Target, an acetyltransferase (GNAT) family protein from bacteria: MIEEIAVAPLALDEAEAVAELARLIWHAHYPGIISVEQIDYMLRERYKPGLIRQTLARGDRWLVARAGDVLLGFAHGYALMDGDYKLDKLYVHPDYQRHGIGHLLMDLMAEHAHRHGSRRLVLRVNRHNAKAIAAYRKYGFEVLVPIVEDIGSGYVMDDYVMTKNLETA

Starting minibinder: RRRRRADITFTAELPDGSKLRVRFRIEVDDDDDDDELELELREAERAARRFLKRLINGDDDDDDFNI

Predicted complex (target, then binder):
């Protein structure tokens, strides 16, 4: 039983823990959406600890949620120049889903983005990730446009861009 | 780099009689506006209240955000 959930900014020395949790989450969630080979490729490209530290050092917002030593989830986002705020990563440990942790992290990211002047949240989600799309719609996102991006090595990201206006109270 | 810190904790009793605490670590730059820390604390409070309400009400599975 969880007695305490701690939410904090990501520390520089936690980048490896985020990468390790991401590996666990992606292998639990993405089979059936993309191939295992693509999962491994994207984890290598998106979750290098040095890259995570670089984005943290440049001022991107990273939040982690913990129960003691257990990392429950994390979020990453940053402002774009056009009034949009990119919600780049939001993930919850599979054993701790359905406990509201993702919504907690999302609320914090959305409030931060709004307070710092962004007018709209923007994210990309694989168009076959029906569970995530449904959760985003429930939170108030809508599909703006499909997008296909060549990410190298013969792989693509076949996504929707989804948005939520922050100026609607 | 100089940072101002605050920790704030919210506690609720869940329907099964157990207690859950949600603790937030807030960090702002030392040279930020005097209001910045208070605004972050208010955001944490709102987020905690929504989170605890969902758990108390037994609300749904909408934390499956996977970007």
């Amino acid at each position: 039983m969880i007695e305490e959930i701690a939410v904090a900014p990501l520390a520089l020395d936690e980048a490896e823990a985020v990468a390790e949790l991401a590996r666990l989450i992606w292998h639990a969630h993405y089979p059936g959406i993309i191939s295992v080979e693509q999962i491994d490729y994207m984890l290598r490209e998106r979750y290098k600890p040095g890259l995570i530290r670089q984005t943290l050092a440049r001022g991107d917002r990273w939040l982690v949620a913990r129960a003691g030593d257990v990392l429950l989830g994390f979020a990453h986002g940053y402002a774009l120049m056009d009034g949009d705020y990119k919600l780049d990563k939001l993930y919850v440990h599979p054993d701790y889903q359905r406990h509201g942790i993702g919504h907690l992290l999302m609320d914090l990211m959305a409030e931060h983005a709004h307070r710092h002047g962004s007018r709209r949240l923007v994210l990309r989600v694989n168009r076959h990730n029906a569970k995530a799309i449904a959760a985003y719609r429930k939170y108030g996102f809508e599909v703006l446009v499909p997008i296909v991006e060549d990410i190298g090595s013969g792989y693509v990201m076949d996504d929707y861009v989804m948005t939520k206006n922050l100026e609607t109270a | 780099r100089r940072r101002r810190r605050a920790d704030i904790t919210f506690t609720a009793e869940l329907p099964d009689g157990s207690k859950l605490r949600v603790r937030f670590r807030i960090e702002v730059d030392d040279d930020d506006d005097d209001d910045e820390l208070e605004l972050e604390l208010r955001e944490a409070e709102r987020a905690a209240r929504r989170f605890l309400k969902r758990l108390i009400n037994g609300d749904d599975d909408d934390d499956d955000f996977n970007i």

All structures and binding effects described here were inferred by computation, not measured.

## Variant 1: R23H and R25E

Of note, R23H with R25E left predicted affinity about where it was in the starting design, which remained the baseline. Both positions lay on the binder's second strand, whose backbone hydrogen bonds to target I5 and V7 survived. H23 exchanged a salt bridge to target E4 for contact with A6, while E25 kept target A8 but lost P9. Backbone pairing can accommodate many side chains, which may explain the tolerance.

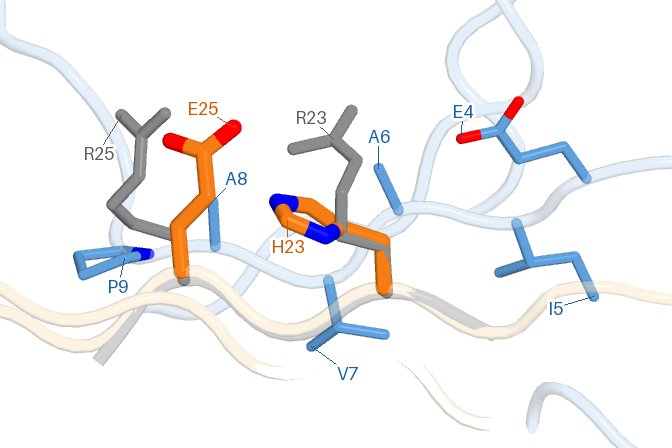
R23H and R25E beside target residues E4 through P9, with old side chains in gray, new ones in orange and target residues in blue. Dashes in these pictures mark polar contacts in a single prediction; the discussion ignores those that don't recur across predictions.

## Variant 2: R21E and L37F

Consider R21E with L37F, which tended to worsen predicted binding. On the binder strand, R21 had formed a salt bridge with target E4. E21 kept the backbone pairing but placed a negative charge beside that glutamate. Binder position 37, in the helix, made no steady target contact before or after, so repulsion was the likelier cause, although the swaps were not separated. Neither was kept.

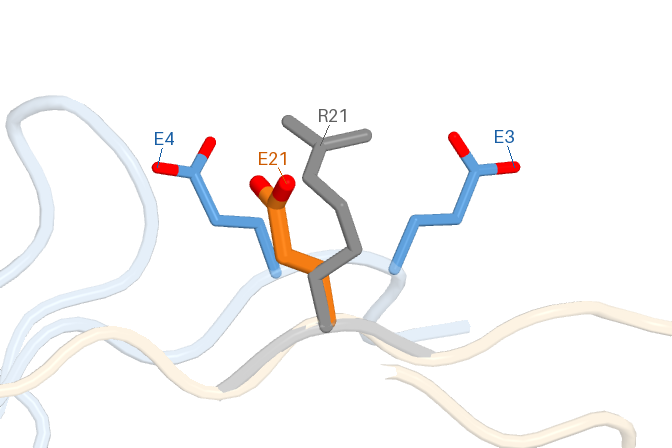
R21E beside target E3 and E4.

## Variant 3: R25F and N57D

The variant carrying R25F and N57D was predicted to bind the target more avidly than the baseline. Binder F25 retained the backbone bond to target V7 and lay against A6 and A8, whereas arginine had touched A8 and P9. A nonpolar ring plausibly suited those alanines.

Binder position 57, in the helix, had no steady target contact in either form. Elsewhere, binder D59 and D62 gained salt bridges to target K138, and binder R23 lost its bridge to target E4. Neither swap could be credited alone, and both entered the new baseline.

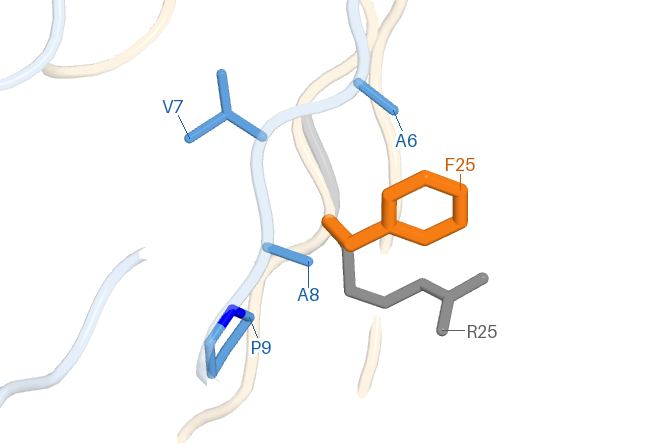
R25F alongside target A6, V7, A8 and P9.

## Variant 4: F25E and E43Y

F25E with E43Y was a predicted loss for binding, and the baseline stood. Binder E25 gave up target A6 and set a charge against the nonpolar A8. In the binder helix, Y43 removed a like-charge pairing with target E111 but sacrificed the salt bridge to R115. Bridges from binder E40 to target R61, and from binder D59 and D62 to target K138, also disappeared. Either swap could have contributed.

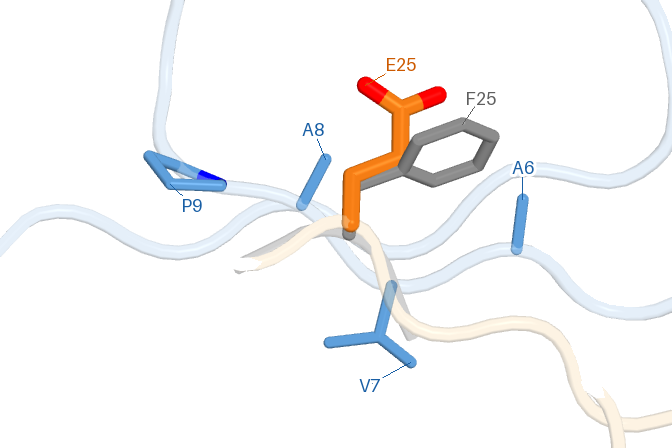
F25E alongside target A6, V7, A8 and P9.

## Variant 5: F65L and I67Q

For F65L with I67Q, computed affinity stayed near that of the baseline, which was retained. Both swaps lay in the binder's C-terminal loop. The smaller L65 lost target M106 and Y139 but added a hydrogen bond from its backbone to Y136. Q67 gave up isoleucine's nonpolar contacts with target L87, L90 and L123, and its amide bonded to the backbone of L87, K89 and L90. Polar gains may have offset the lost packing.

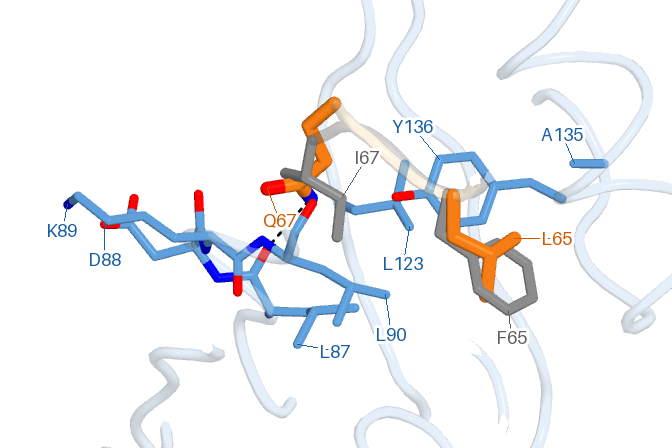
I67Q and F65L among target L87, K89, L90, L123, A135 and Y136.

## Variant 6: K19R and F65L

Consider K19R with F65L, which tended to leave modelled binding alone and was not adopted. Binder position 19, on the strand, only grazed the target's N-terminus with either side chain. Binder L65 held target L90, M106, A135 and Y136 but no longer reached G102, H103 or Y139. Leucine apparently filled enough of this largely hydrophobic site to stand in for the ring.

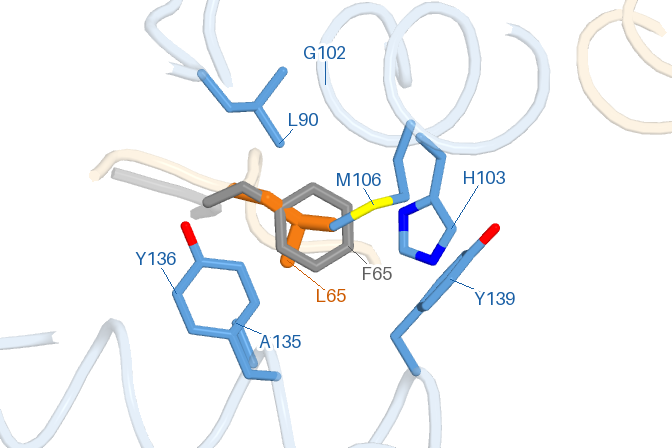
F65L among target L90, G102, H103, M106, A135, Y136 and Y139.

## Variant 7: F24V and R54K

The variant with F24V and R54K was expected to bind far less avidly than the baseline and was discarded. From the binder strand, F24 had spanned target V7 and the helix residues L104 and L108, whereas valine reached only L108. In the binder helix, K54 still touched target H103 but lost arginine's hydrogen bond to it and the salt bridge to D107. An underfilled hydrophobic patch was a plausible cause, though this variant alone could not exclude the polar losses.

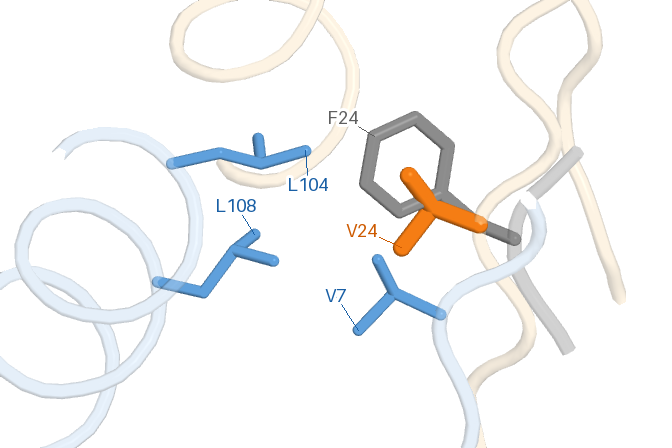
F24V facing target V7, L104 and L108.

## Variant 8: L39R and E43D

L39R with E43D was binding-neutral in the prediction, so the baseline was unchanged. Both binder helix positions faced target R115. R39 maintained leucine's contact with it while bringing a like charge close. The shorter D43 no longer lay against R115 but preserved the salt bridge, and it stayed near target E111. Keeping an acid at binder position 43 may have been sufficient.

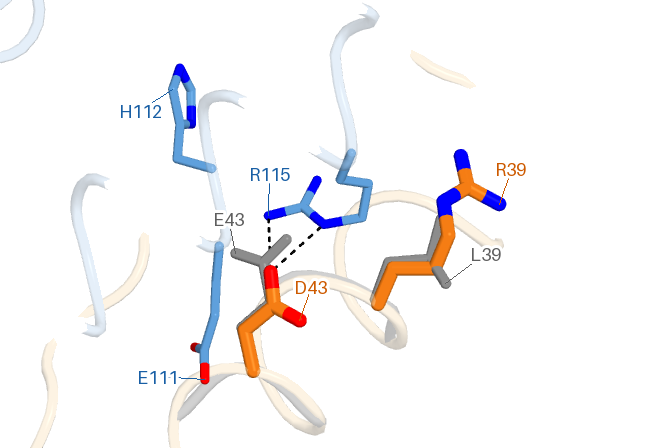
E43D and L39R near target E111, H112 and R115.

## Variant 9: R54K and D60L

Of note, R54K with D60L left predicted affinity essentially as it was, and the pair was not carried forward. Binder K54 again lost the hydrogen bond to target H103 and the bridge to D107. In the binder loop, L60 traded a salt bridge with target R98 for packing against R98 and H99. Tolerance of R54K here pointed to F24V as the main liability in variant 7, unless D60L masked a cost.

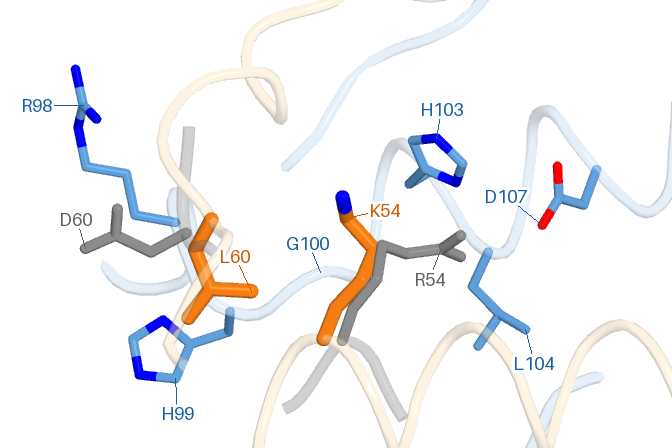
D60L and R54K near target R98, H99, H103 and D107.

## Variant 10: V22M and D63N

Consider V22M with D63N, which tended to leave computed binding unchanged. On the binder strand, the longer M22 settled against target L104, which valine had only brushed. In the loop, binder D63 had hydrogen-bonded to the target backbone from R98 through G102, whereas N63 bonded to H103 instead. Either that network was dispensable or the new contacts compensated for it. The baseline stood.

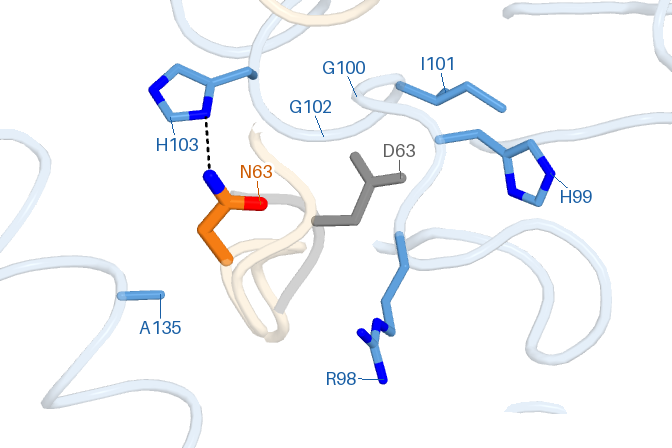
D63N beside target R98 through H103 and A135.

## Variant 11: L20Y and D62T

The variant bearing L20Y and D62T was predicted to bind about as well as the baseline and did not replace it. On the binder strand, Y20 covered target I2, E3 and I5 as leucine had, suggesting room for either bulky side chain. In the binder loop, T62 lost the hydrogen bond to target H103 and the bridge to K138 but rested against G100 and H103. Binder D59 also lost its bridge to target K138, so these charge pairs appeared to matter little.

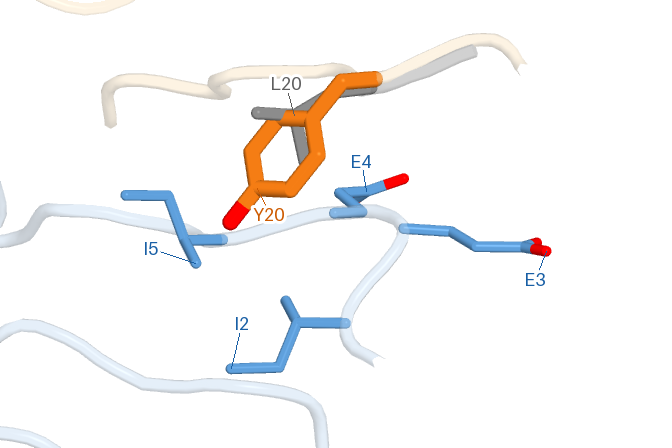
L20Y beside target I2, E3, E4 and I5.

## Variant 12: R50L and D64A

R50L with D64A was neutral for modelled binding, and neither swap was kept. In the binder helix, L50 forfeited arginine's salt bridges to target D107 and E111 and scarcely reached D107. Binder loop position 64 was peripheral with either residue. New hydrogen bonds from binder N66 and I67 to target H29 and Y30, respectively, may have compensated, or the lost bridges may have contributed little.

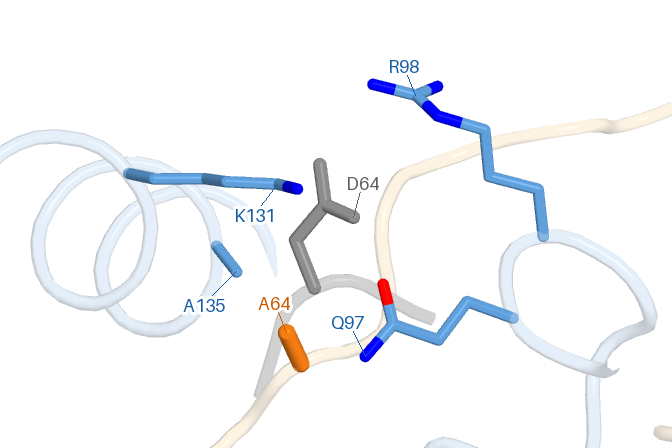
D64A near target Q97, R98, K131 and A135.

## Variant 13: F25L and L55I

For F25L with L55I, expected affinity remained about the same, and the baseline was retained. Binder L25 kept the backbone bond to target V7 and the contact with A8, while target A6 was now met by binder R23. In the helix, binder I55 touched target H99 as leucine had. The result suggested that nonpolar character at binder position 25 mattered more than an aromatic ring.

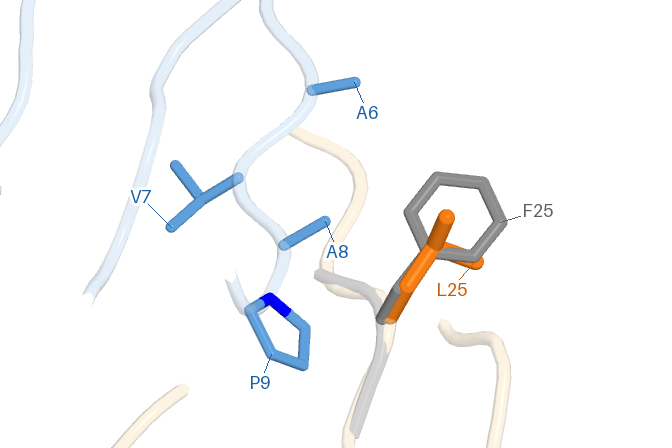
F25L alongside target A6, V7, A8 and P9.

## Variant 14: E40P and D63H

Consider E40P with D63H, which tended to worsen predicted binding and was dropped. Binder P40 lost the salt bridges to target R61 and R115, and nearby binder E36 lost its links to target R115 and H116. Proline lacks a backbone amide hydrogen and may also have disturbed the helix. Binder H63 left the target's R98 to G102 backbone for A135, K138 and Y139. Since D63N had shed the same backbone bonds without evident cost, E40P was the stronger suspect, although histidine's bulk could also have counted.

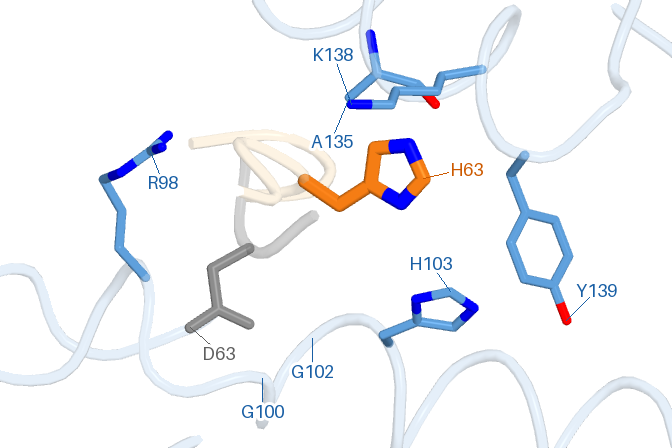
D63H among target R98, G100, G102, A135, K138 and Y139.

## Variant 15: N66I and I67F

The variant with N66I and I67F was expected to bind about as well as the baseline, which stayed in place. At the binder's C-terminus, I66 kept target H29 and exchanged contacts with Y91 and Y136 for Q97. Binder F67 lay along target L87 through Y91 and against Y136, but lost L123, and its backbone bonded to Y30 in place of L90, Y91 and Y136. The site seemed to accept a larger hydrophobic group without rewarding it.

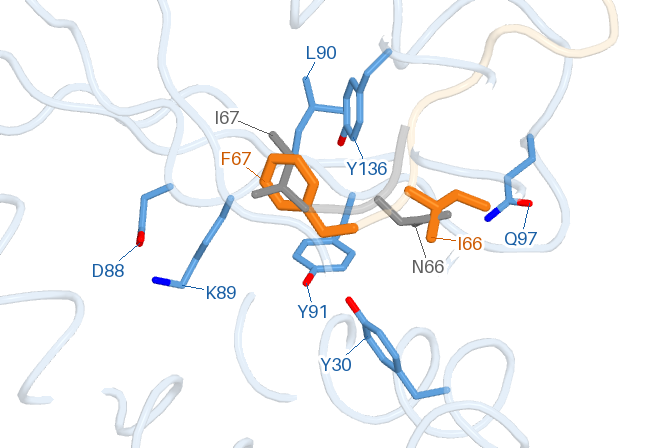
I67F and N66I among target Y30, D88 through Y91, Q97 and Y136.

## Variant 16: D60L and I67Q

D60L with I67Q was a predicted gain for binding, and both swaps joined the baseline. Binder L60 stayed against target R98 without the former salt bridge. Binder Q67 lost isoleucine's contact with target L123, but its side chain hydrogen-bonded to the backbone of L87, K89 and L90, while its own backbone engaged Y30 and N129. An amide can both donate and accept hydrogen bonds, which plausibly suited this strand. Binder D63 also gained a bond to the backbone of target H103.

Each swap had earlier appeared in a neutral variant, D60L with R54K and I67Q with F65L. Those partners may have hidden a benefit, or the gain may have required both swaps together.

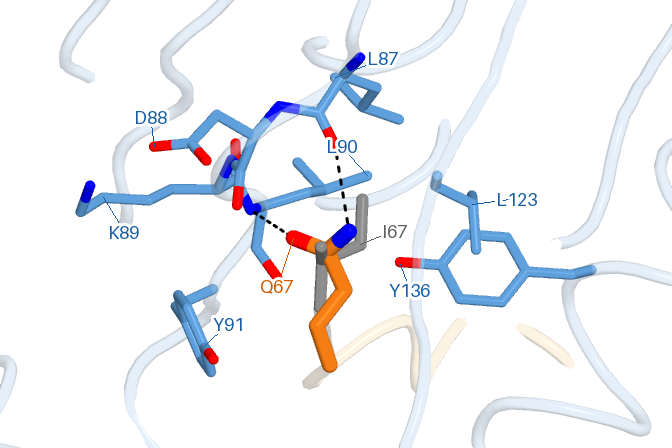
I67Q among target L87 through Y91, L123 and Y136.

## Variant 17: F51I and D62N

Of note, F51I with D62N greatly weakened predicted affinity relative to the new baseline and was not kept. From the binder helix, F51 had contacted target I5, G100 and L104, whereas isoleucine reached only G100. In the binder loop, N62 kept target K138 and added A135. Because position 62 had previously tolerated threonine, loss of the ring's hydrophobic packing was the likelier explanation, though F51I was not tested alone.

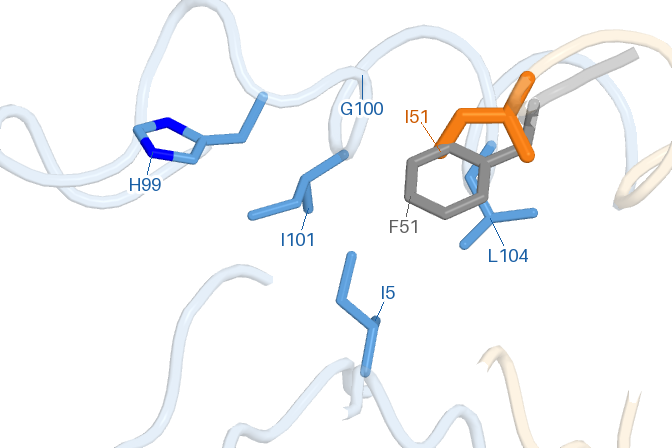
F51I facing target I5, H99, G100, I101 and L104.

## Best design and target preferences

The best design overall was variant 16, which carried R25F, N57D, D60L and I67Q. Its interface was modelled with confidence, and it was predicted to bind better than the starting design.

Final sequence: RRRRRADITFTAELPDGSKLRVRFFIEVDDDDDDDELELELREAERAARRFLKRLIDGDLDDDDFNQ

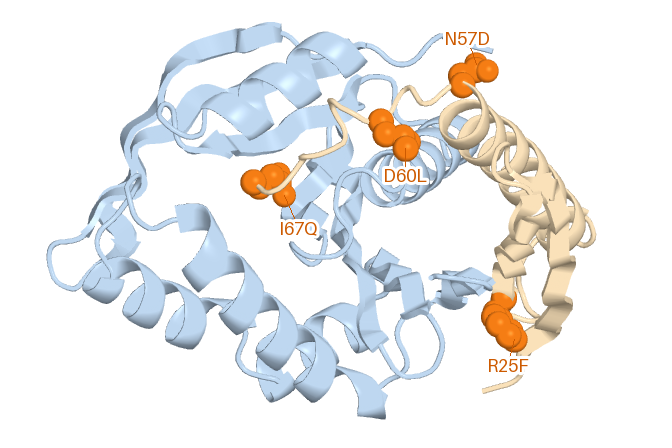
The whole final complex, with the target in pale blue, the binder in pale orange and side chains that differ from the start as orange spheres.

The predictions favored a binder that paired a strand with the backbone of target E3, I5 and V7 and covered the adjoining hydrophobic patch of I5, V7, L104 and L108. Binder F24 and F51 appeared to carry that patch, since the largest predicted losses came in variants that replaced either ring with a smaller, branched side chain. Binder position 25 fared best with a nonpolar residue over target A6 and A8.

Charge preferences were local. The predictions favored arginine at binder position 21, opposite target E4, and acids at binder positions 40 and 43, near target R115. In the binder's terminal loop, they favored a hydrophobic residue at 65, where phenylalanine or leucine served, and leucine at 60 combined with a glutamine at 67 that bonded to the target backbone. Salt bridges to target D107 and K138 appeared more expendable.

With the caveat that every swap was tested in a pair, the predictions argued against shrinking binder F24 or F51, placing an acid opposite target E4, exchanging binder F25 for an acid, and replacing the helix acids facing target R115 with proline or an aromatic residue.